# Side-chain replacements in a minibinder against a DUF7718 protein

The binder covers a surface made of a helical face and neighbouring loops, where aromatic and aliphatic side chains lie among charged ones. This surface belongs to a DUF7718 domain-containing protein from Halorubraceae, and the sequence used may be one domain of it. All structures and outcomes described here are computed, with none checked by experiment.

Target sequence: MSGESKETVDDIPLDWYEGDRYFLNIAKEPNNPNSWCVSVVRVASEESESNTNVVRMDTDHGTPHMDELWLLPKNRDKPEFPGMTVDEAEARLLRNWRKYAYLYASEREEKDVEEPE

Starting minibinder, 83 residues: MEEELKKFYEWVKENGIKEAANLLVASWQFEFAIDPMAYQPKEKWLKVLEKAKKKAAKYVKTKKVKKAANKLYKLILKAIKEQ

Co-folded model of the target and the binder:
């Protein structure tokens, strides 16, 4: 039986990038400190559309890893971070979110975007 | 620092903005590889670096970018072996 669903515990506003707004979503499984998911999320332009995850770090299947969402699934190698805490994942995504946003827009959506500073 | 910025600027003048962008994104793949190494035992570091090289290859479209990316790869490899 799969464990309990992760629940959002925080949404941290980031900034605007290339005309889109971003935030960091932090979700945790109740009563399981080793089960978490931290995502960089781009807000949809229209209320009827779904937001877009541009990168995700989570603990599915036990070991923290990164889902490289700018790549097609077959090209993702899911780098692993054994022992990483949710706070470390948050800090990493806060530091690098513009690079992931750039990669998603340029690789998945073929937009001509500027590299972030 | 100042010397490194000047070298990059001259490289961009010789190779173009698009080539510089490709090199920058390729270098991000190596940066992303270094991050998980802090969470991996040393015997896995070489495999992580090789995966980063494979991912960086997707952004290496010309021989000029390939040469620069290979130089970065070799510097990281040397640092790993000196640990």
């Amino acid at each position: 039986m799969s464990g309990e669903s992760k629940e959002t515990v925080d949404d941290i506003p980031l900034d605007w990038y290339e005309g889109d707004r971003y935030f960091l979503n932090i979700a945790k499984e109740p009563n399981n400190p080793n089960s978490w998911c931290v995502s960089v999320v781009r807000v949809a332009s229209e209320e009827s559309e779904s937001n877009t995850n541009v990168v995700r770090m989570d603990t599915d299947h036990g070991t923290p890893h990164m889902d490289e969402l700018w790549l097609l699934p077959k090209n993702r190698d899911k780098p692993e971070f054994p022992g990483m805490t949710v706070d470390e994942a948050e800090a990493r995504l806060l530091r690098n979110w513009r690079k992931y946003a750039y990669l998603y827009a340029s690789e998945r959506e073929e937009k001509d975007v500027e590299e972030p500073e | 620092m100042e010397e490194e910025l000047k070298k990059f600027y001259e490289w961009v003048k010789e190779n173009g903005i698009k080539e510089a962008a490709n090199l920058l994104v390729a270098s991000w793949q190596f940066e992303f590889a270094i991050d998980p190494m802090a969470y991996q035992p040393k015997e896995k570091w070489l495999k992580v670096l090789e995966k980063a090289k494979k991912k960086a290859a997707k952004y290496v479209k010309t021989k000029k970018v390939k040469k620069a990316a290979n130089k970065l790869y070799k510097l990281i490899l040397k640092a790993i072996k000196e640990q």

The binder engages mainly through its second helix, with further contacts from the following loop and third helix. Each design is made from, and compared with, the best so far, called the incumbent.

## 1. Glu31 to Asp

Replacing Glu31 with Asp is predicted to be harmless. In the binder's second helix, Glu31 forms a salt bridge with target Lys99, whereas the shorter Asp keeps the charge but holds no steady contact. The bridge itself therefore seems dispensable here. The starting design remains the incumbent.

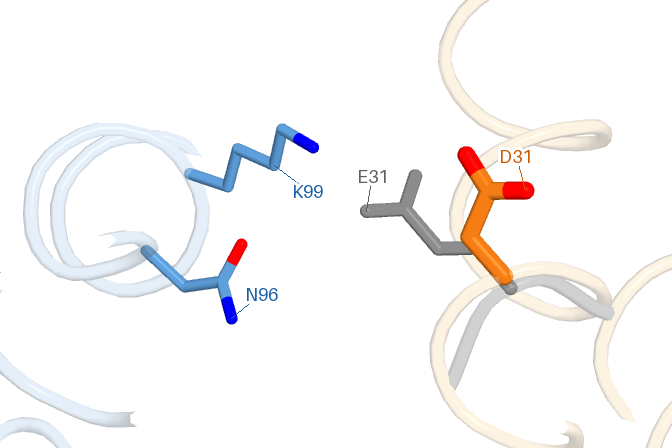
Glu31 to Asp beside target Asn96 and Lys99, with the old side chain gray, the new one orange and target residues blue. Throughout, dashed lines are the polar contacts of just the one model drawn; a bond that most other predictions lack is treated as absent in the text.

## 2. Glu31 to Leu, Phe32 to Ala and Pro36 to Gly

These replacements give a far poorer predicted binder, with no reliable placement on the target. The incumbent's Phe32 packs against target Trp70, Lys99, Tyr100 and Leu103, and its Pro36 against target Pro79 and Phe81. Both positions lose nonpolar bulk while position 31 loses its charge, so the cause cannot be isolated.

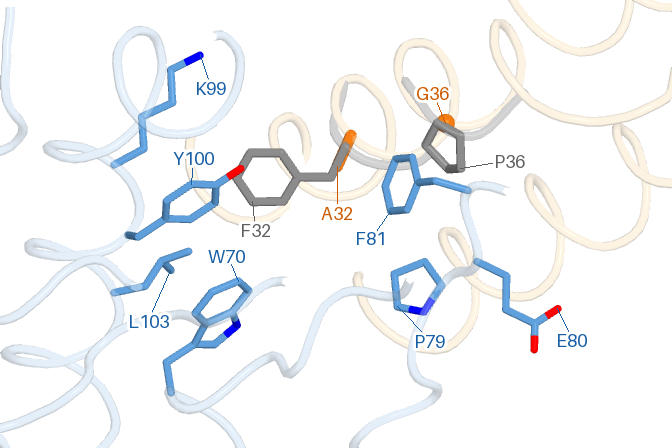
Phe32 to Ala and Pro36 to Gly, overlaid on the incumbent's pose near target Trp70, Phe81 and Tyr100.

## 3. Leu24 to Tyr, Glu31 to Asp and Tyr39 to Gly

Together these bring a large predicted loss, and the model cannot settle on a complex. Leu24 originally rests on target Glu115, while Tyr39 packs against target Phe81, Pro82, Met84 and Glu88 and hydrogen-bonds to the last. Since Asp31 alone is tolerated, suspicion falls on the bulkier residue at 24, the missing ring at 39, or both.

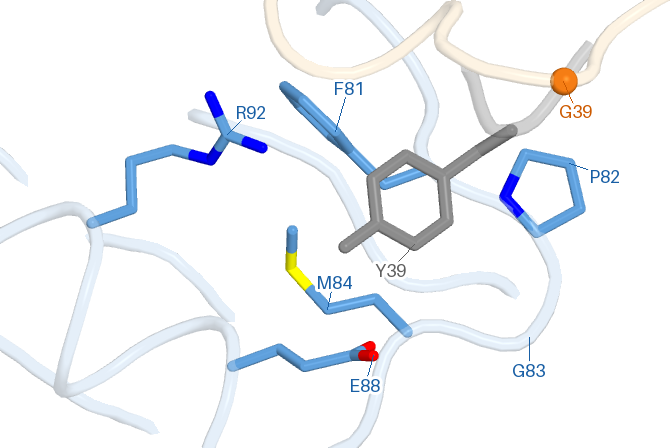
Tyr39 to Gly, overlaid on the incumbent's pose near target Phe81, Pro82, Met84 and Glu88.

## 4. Ala21 to Leu

Leu in place of Ala21 is predicted to impair binding severely. The alanine, early in the second helix, lies against target Glu115, and the variant has no dependable binding position. A larger side chain may not fit here.

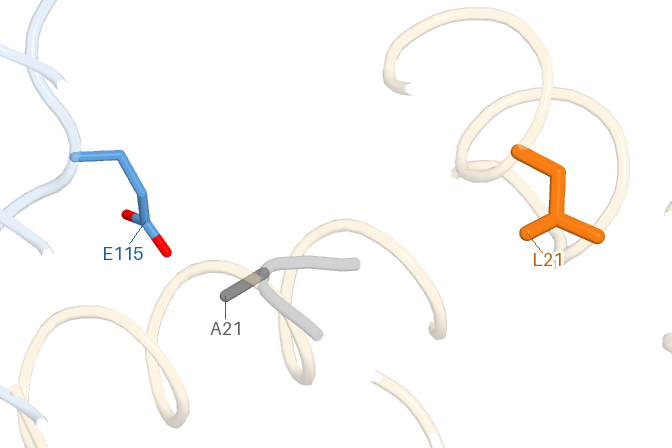
Ala21 to Leu, overlaid on the incumbent's pose beside target Glu115.

## 5. Trp28 to Glu, Glu31 to Gln and Lys55 to Ile

This combination is predicted to be very harmful and leaves the binding mode uncertain. It puts a carboxylate where Trp28 covers target Lys99, Tyr102, Leu103 and Pro116. It also removes the charges that pair Glu31 with target Lys99, and third-helix Lys55 with target Glu68 and Asp77. Any of these could contribute.

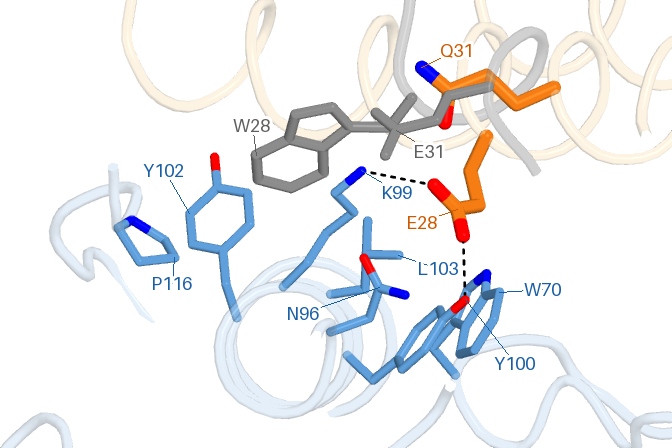
Trp28 to Glu and Glu31 to Gln near target Lys99, Tyr102, Leu103 and Pro116.

## 6. Tyr39 to Leu

Changing Tyr39 to Leu yields a better predicted binder. Leucine keeps only the packing on target Phe81, giving up the tyrosine's wider coverage and its hydrogen bond to target Glu88. Elsewhere, the backbone of binder Phe32 gains a hydrogen bond to target Arg92, and binder Asp35 now touches target Phe81. A slight reseating of the helix may outweigh the lost contacts. This design becomes the incumbent.

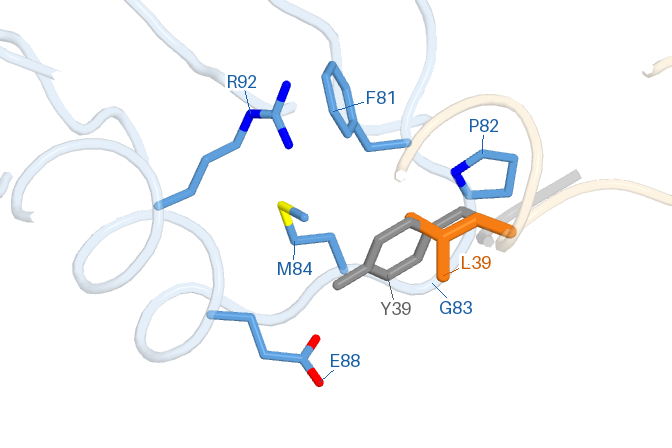
Tyr39 to Leu among target Phe81, Pro82, Met84, Glu88 and Arg92.

## 7. Pro36 to Ala

The replacement of Pro36 by Ala is a predicted loss. Either residue packs on target Phe81, and binder Leu39 now also reaches target Met84, but the contacts just gained by binder Phe32 and Asp35 disappear. Proline may help hold the helix in the arrangement that suits Leu39, and it is retained.

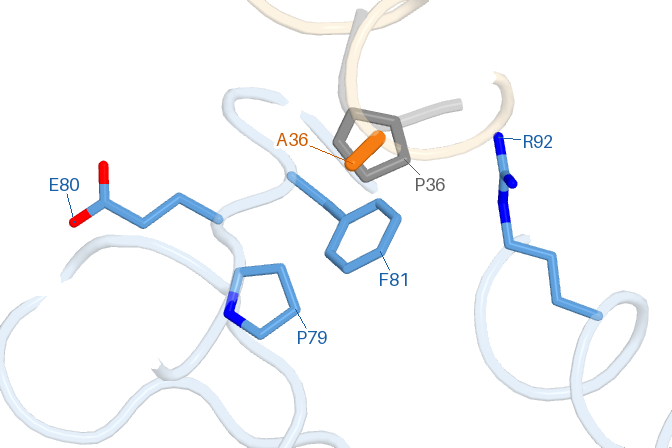
Pro36 to Ala near target Pro79, Glu80, Phe81 and Arg92.

## 8. Leu24 to Arg

With Arg replacing Leu24, the design is a much poorer predicted binder and cannot be placed with confidence. The incumbent's leucine only grazes target Pro116, so lost contacts hardly explain the result. Leucine may instead support the binder's own fold.

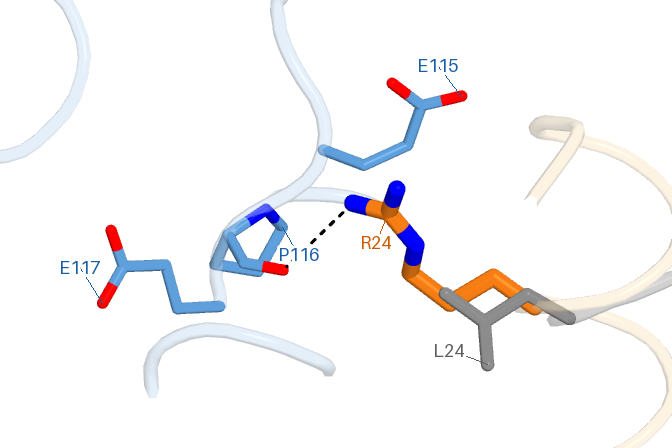
Leu24 to Arg beside target Glu115, Pro116 and Glu117.

## 9. Leu39 to Met

Exchanging Leu39 for Met is predicted to be strongly harmful, and no convincing complex emerges. Methionine is also nonpolar, so hydrophobicity alone appears insufficient against target Phe81. Its flexible chain may pack less definitely than a branched leucine or a tyrosine ring.

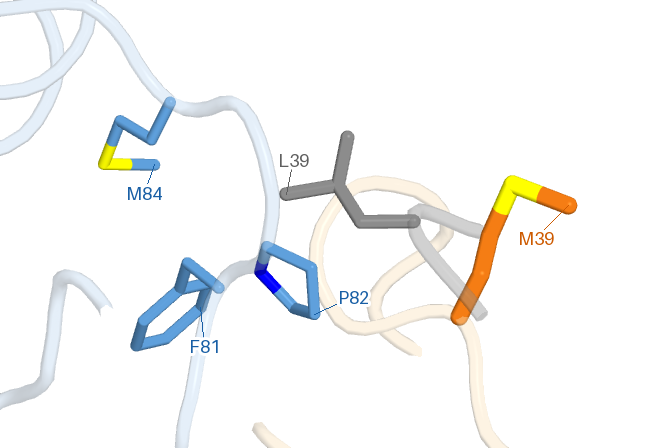
Leu39 to Met beside target Phe81, Pro82 and Met84.

## 10. Trp28 to Glu, Glu31 to Gln and Lys55 to His

A large predicted loss follows these replacements, with the binder's position unresolved. As in design 5, the indole covering the target's helical face and the acid facing target Lys99 are removed. Histidine, shorter and mostly neutral, is also an unlikely substitute for lysine between target Glu68 and Asp77. The effects remain inseparable.

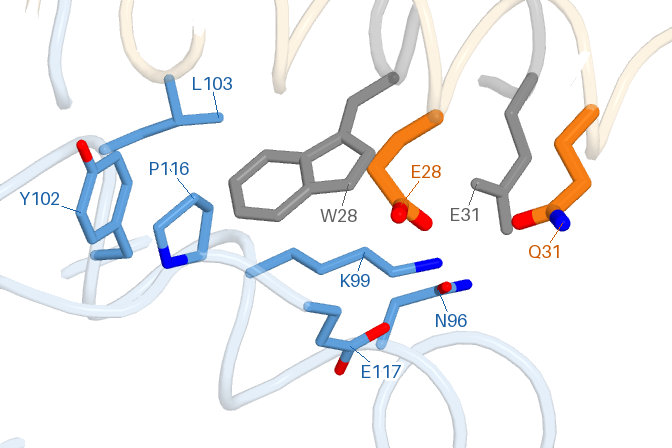
Trp28 to Glu and Glu31 to Gln, overlaid on the incumbent's pose near target Lys99, Tyr102 and Leu103.

## 11. Glu31 to Gln

On its own, Glu31 to Gln is predicted to impair binding greatly, leaving no trustworthy pose. The amide matches glutamate in size but cannot form the salt bridge with target Lys99. Because Asp is tolerated, albeit in the starting design, negative charge may matter more than a persistent bridge. This replacement could by itself account for design 10.

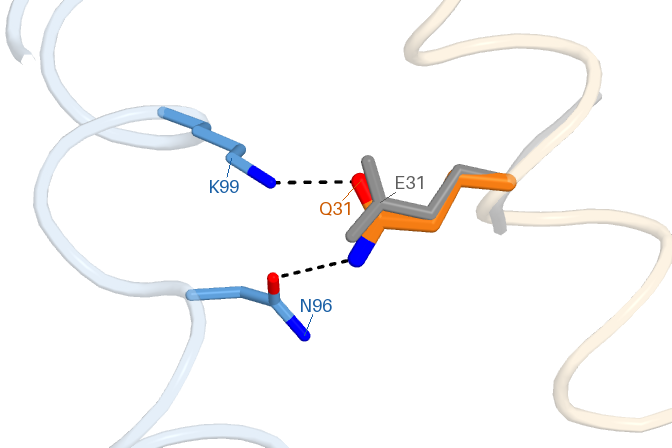
Glu31 to Gln beside target Asn96 and Lys99.

## 12. Phe32 to Leu

Substituting Leu for Phe32 makes a far poorer predicted binder whose docking is uncertain. The incumbent's ring lies against target Lys99, Tyr100 and Leu103, with its backbone hydrogen-bonded to target Arg92. Leucine keeps the nonpolar character but probably lacks the broad, flat face to fill this site.

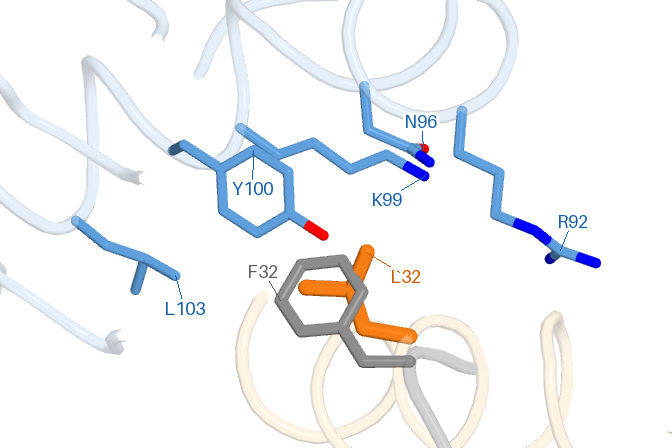
Phe32 to Leu among target Arg92, Lys99, Tyr100 and Leu103.

## 13. Ala21 to Glu

Ala21 to Glu is a large predicted loss, without a well-defined complex. Alanine makes only glancing contact with target Tyr102 in the incumbent, which explains little. Since both Leu and Glu fare badly, size is the likelier common cause, although repulsion from target Glu115 could add to it.

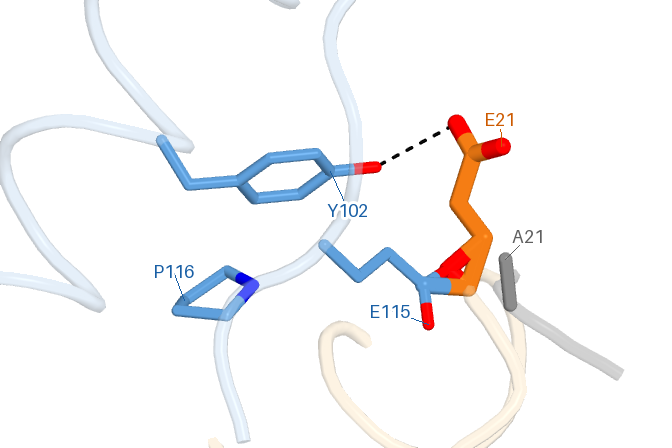
Ala21 to Glu near target Tyr102, Glu115 and Pro116.

## 14. Leu39 to Glu

Replacing Leu39 with Glu is predicted to be highly harmful, and the binder finds no secure placement. A carboxylate takes the place of the hydrocarbon resting on target Phe81. Burying that charge is probably costly, particularly near target Glu88.

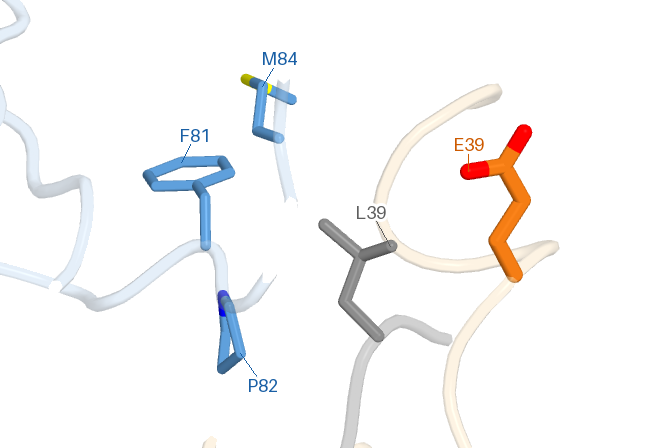
Leu39 to Glu, overlaid on the incumbent's pose near target Phe81, Pro82 and Met84.

## 15. Val25 to Asn

Asn in place of Val25 is predicted to impair binding sharply, and the modelled pose becomes unreliable. Valine packs from the second helix onto the ring of target Tyr102. A polar amide, also a weak helix former, plausibly suits that contact poorly.

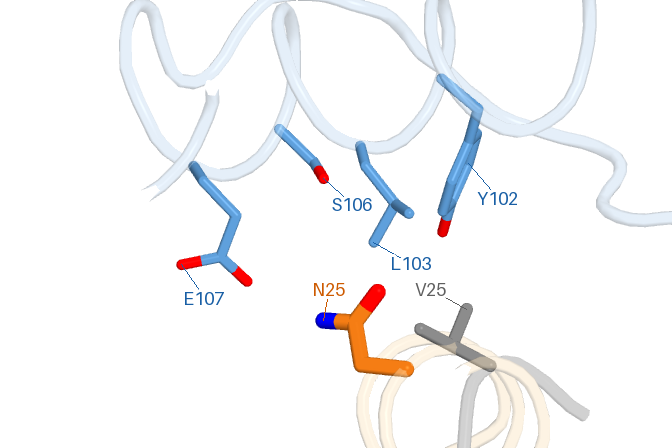
Val25 to Asn, overlaid on the incumbent's pose near target Tyr102 and Leu103.

## 16. Gln40 to Asn

Shortening Gln40 to Asn is predicted to improve binding. Both residues pack on target Pro82 from the loop after the second helix. Asparagine adds a hydrogen bond to the backbone of target Glu80, which glutamine makes in the starting design but lacks in the incumbent. The shorter amide may be better positioned for it. This design, carrying Leu39 and Asn40, becomes the incumbent.

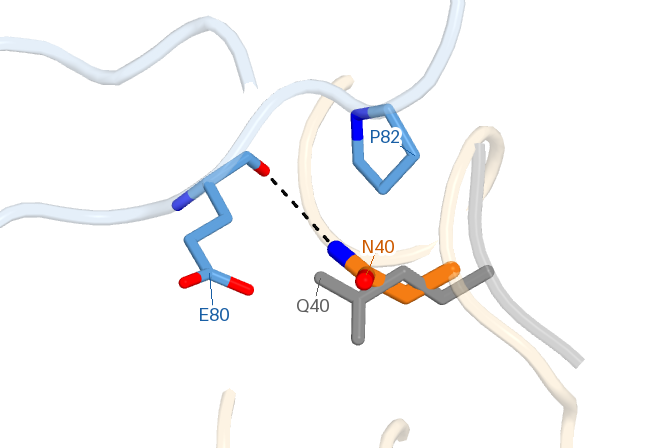
Gln40 to Asn beside target Glu80 and Pro82.

## 17. Lys18 to Pro, Asp35 to Glu and Lys55 to Gly

This set is a much poorer predicted binder, with no credible bound arrangement. Lys18 has no steady target contact, but proline could disturb the second helix. Glutamate lengthens a side chain that packs on target Phe81 and forms a salt bridge with target Arg92, while glycine removes the bridges to target Glu68 and Asp77. No single cause can be assigned.

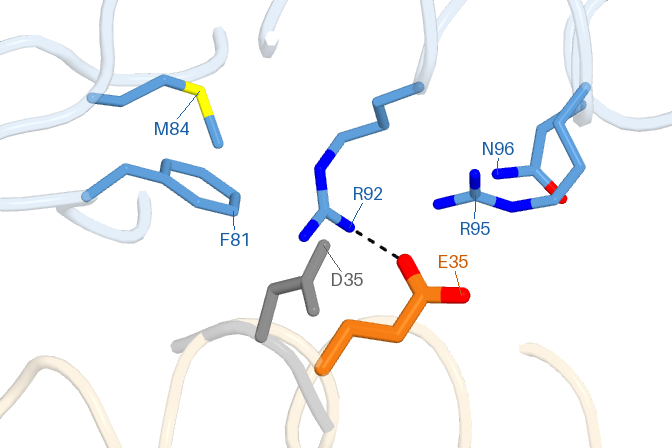
Asp35 to Glu near target Phe81, Met84 and Arg92.

## 18. Pro36 to Ala, Leu39 to Tyr and Trp45 to Gln

Made together, these replacements are a predicted gain. Ala36 keeps the packing on target Phe81, and the restored Tyr39 spreads over target Phe81, Pro82, Gly83, Met84 and Glu88, hydrogen-bonding to Glu88. Binder Phe32 regains target Trp70 but loses its backbone bond to target Arg92, and binder Asp35 leaves target Phe81. Position 45, in the third helix, has no steady target contact before or after.

Ala36 and Tyr39 each fare worse than their alternatives in earlier comparisons, so their effects probably depend on context, though Gln45 may also contribute. All three are carried forward.

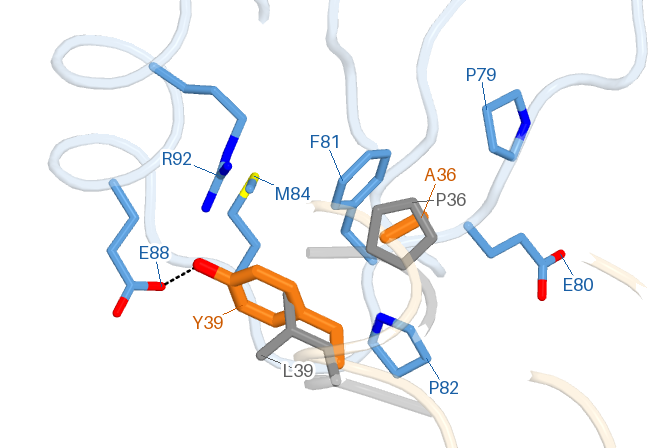
Leu39 to Tyr and Pro36 to Ala near target Phe81, Pro82, Met84 and Glu88.

## What the predictions favor

Design 18 is the best overall, a far better predicted binder than the start, with a confidently modelled interface. It differs from the start by Ala36, Asn40 and Gln45.

Final sequence: MEEELKKFYEWVKENGIKEAANLLVASWQFEFAIDAMAYNPKEKQLKVLEKAKKKAAKYVKTKKVKKAANKLYKLILKAIKEQ

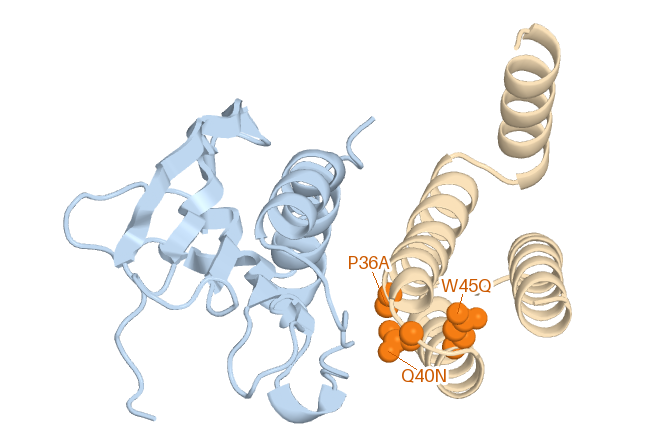
The final complex, with the target pale blue, the binder pale orange and side chains that differ from the start as orange spheres.

Against the target's helical face, the predictions favor nonpolar Val25 on target Tyr102 and aromatic Phe32 on target Tyr100 and Leu103, with Trp28 between them. Binder position 31 prefers an acid near target Lys99. Binder Asp35 pairs with target Arg92, Lys55 with target Glu68 and Asp77, and, in the final model, Lys58 with target Glu107. These pairings and Trp28 are supported by their contacts, but none is tested in isolation.

Against the target loop around Phe81, the favored binder residues are Leu39 with Pro36 or, in the best design, Tyr39 with Ala36 and Gln45. A short amide at 40 reaches the backbone of target Glu80. The predictions argue against enlarging Ala21, placing Arg at 24 or Asn at 25, neutralizing Glu31, shrinking Phe32, or putting Met or Glu at 39.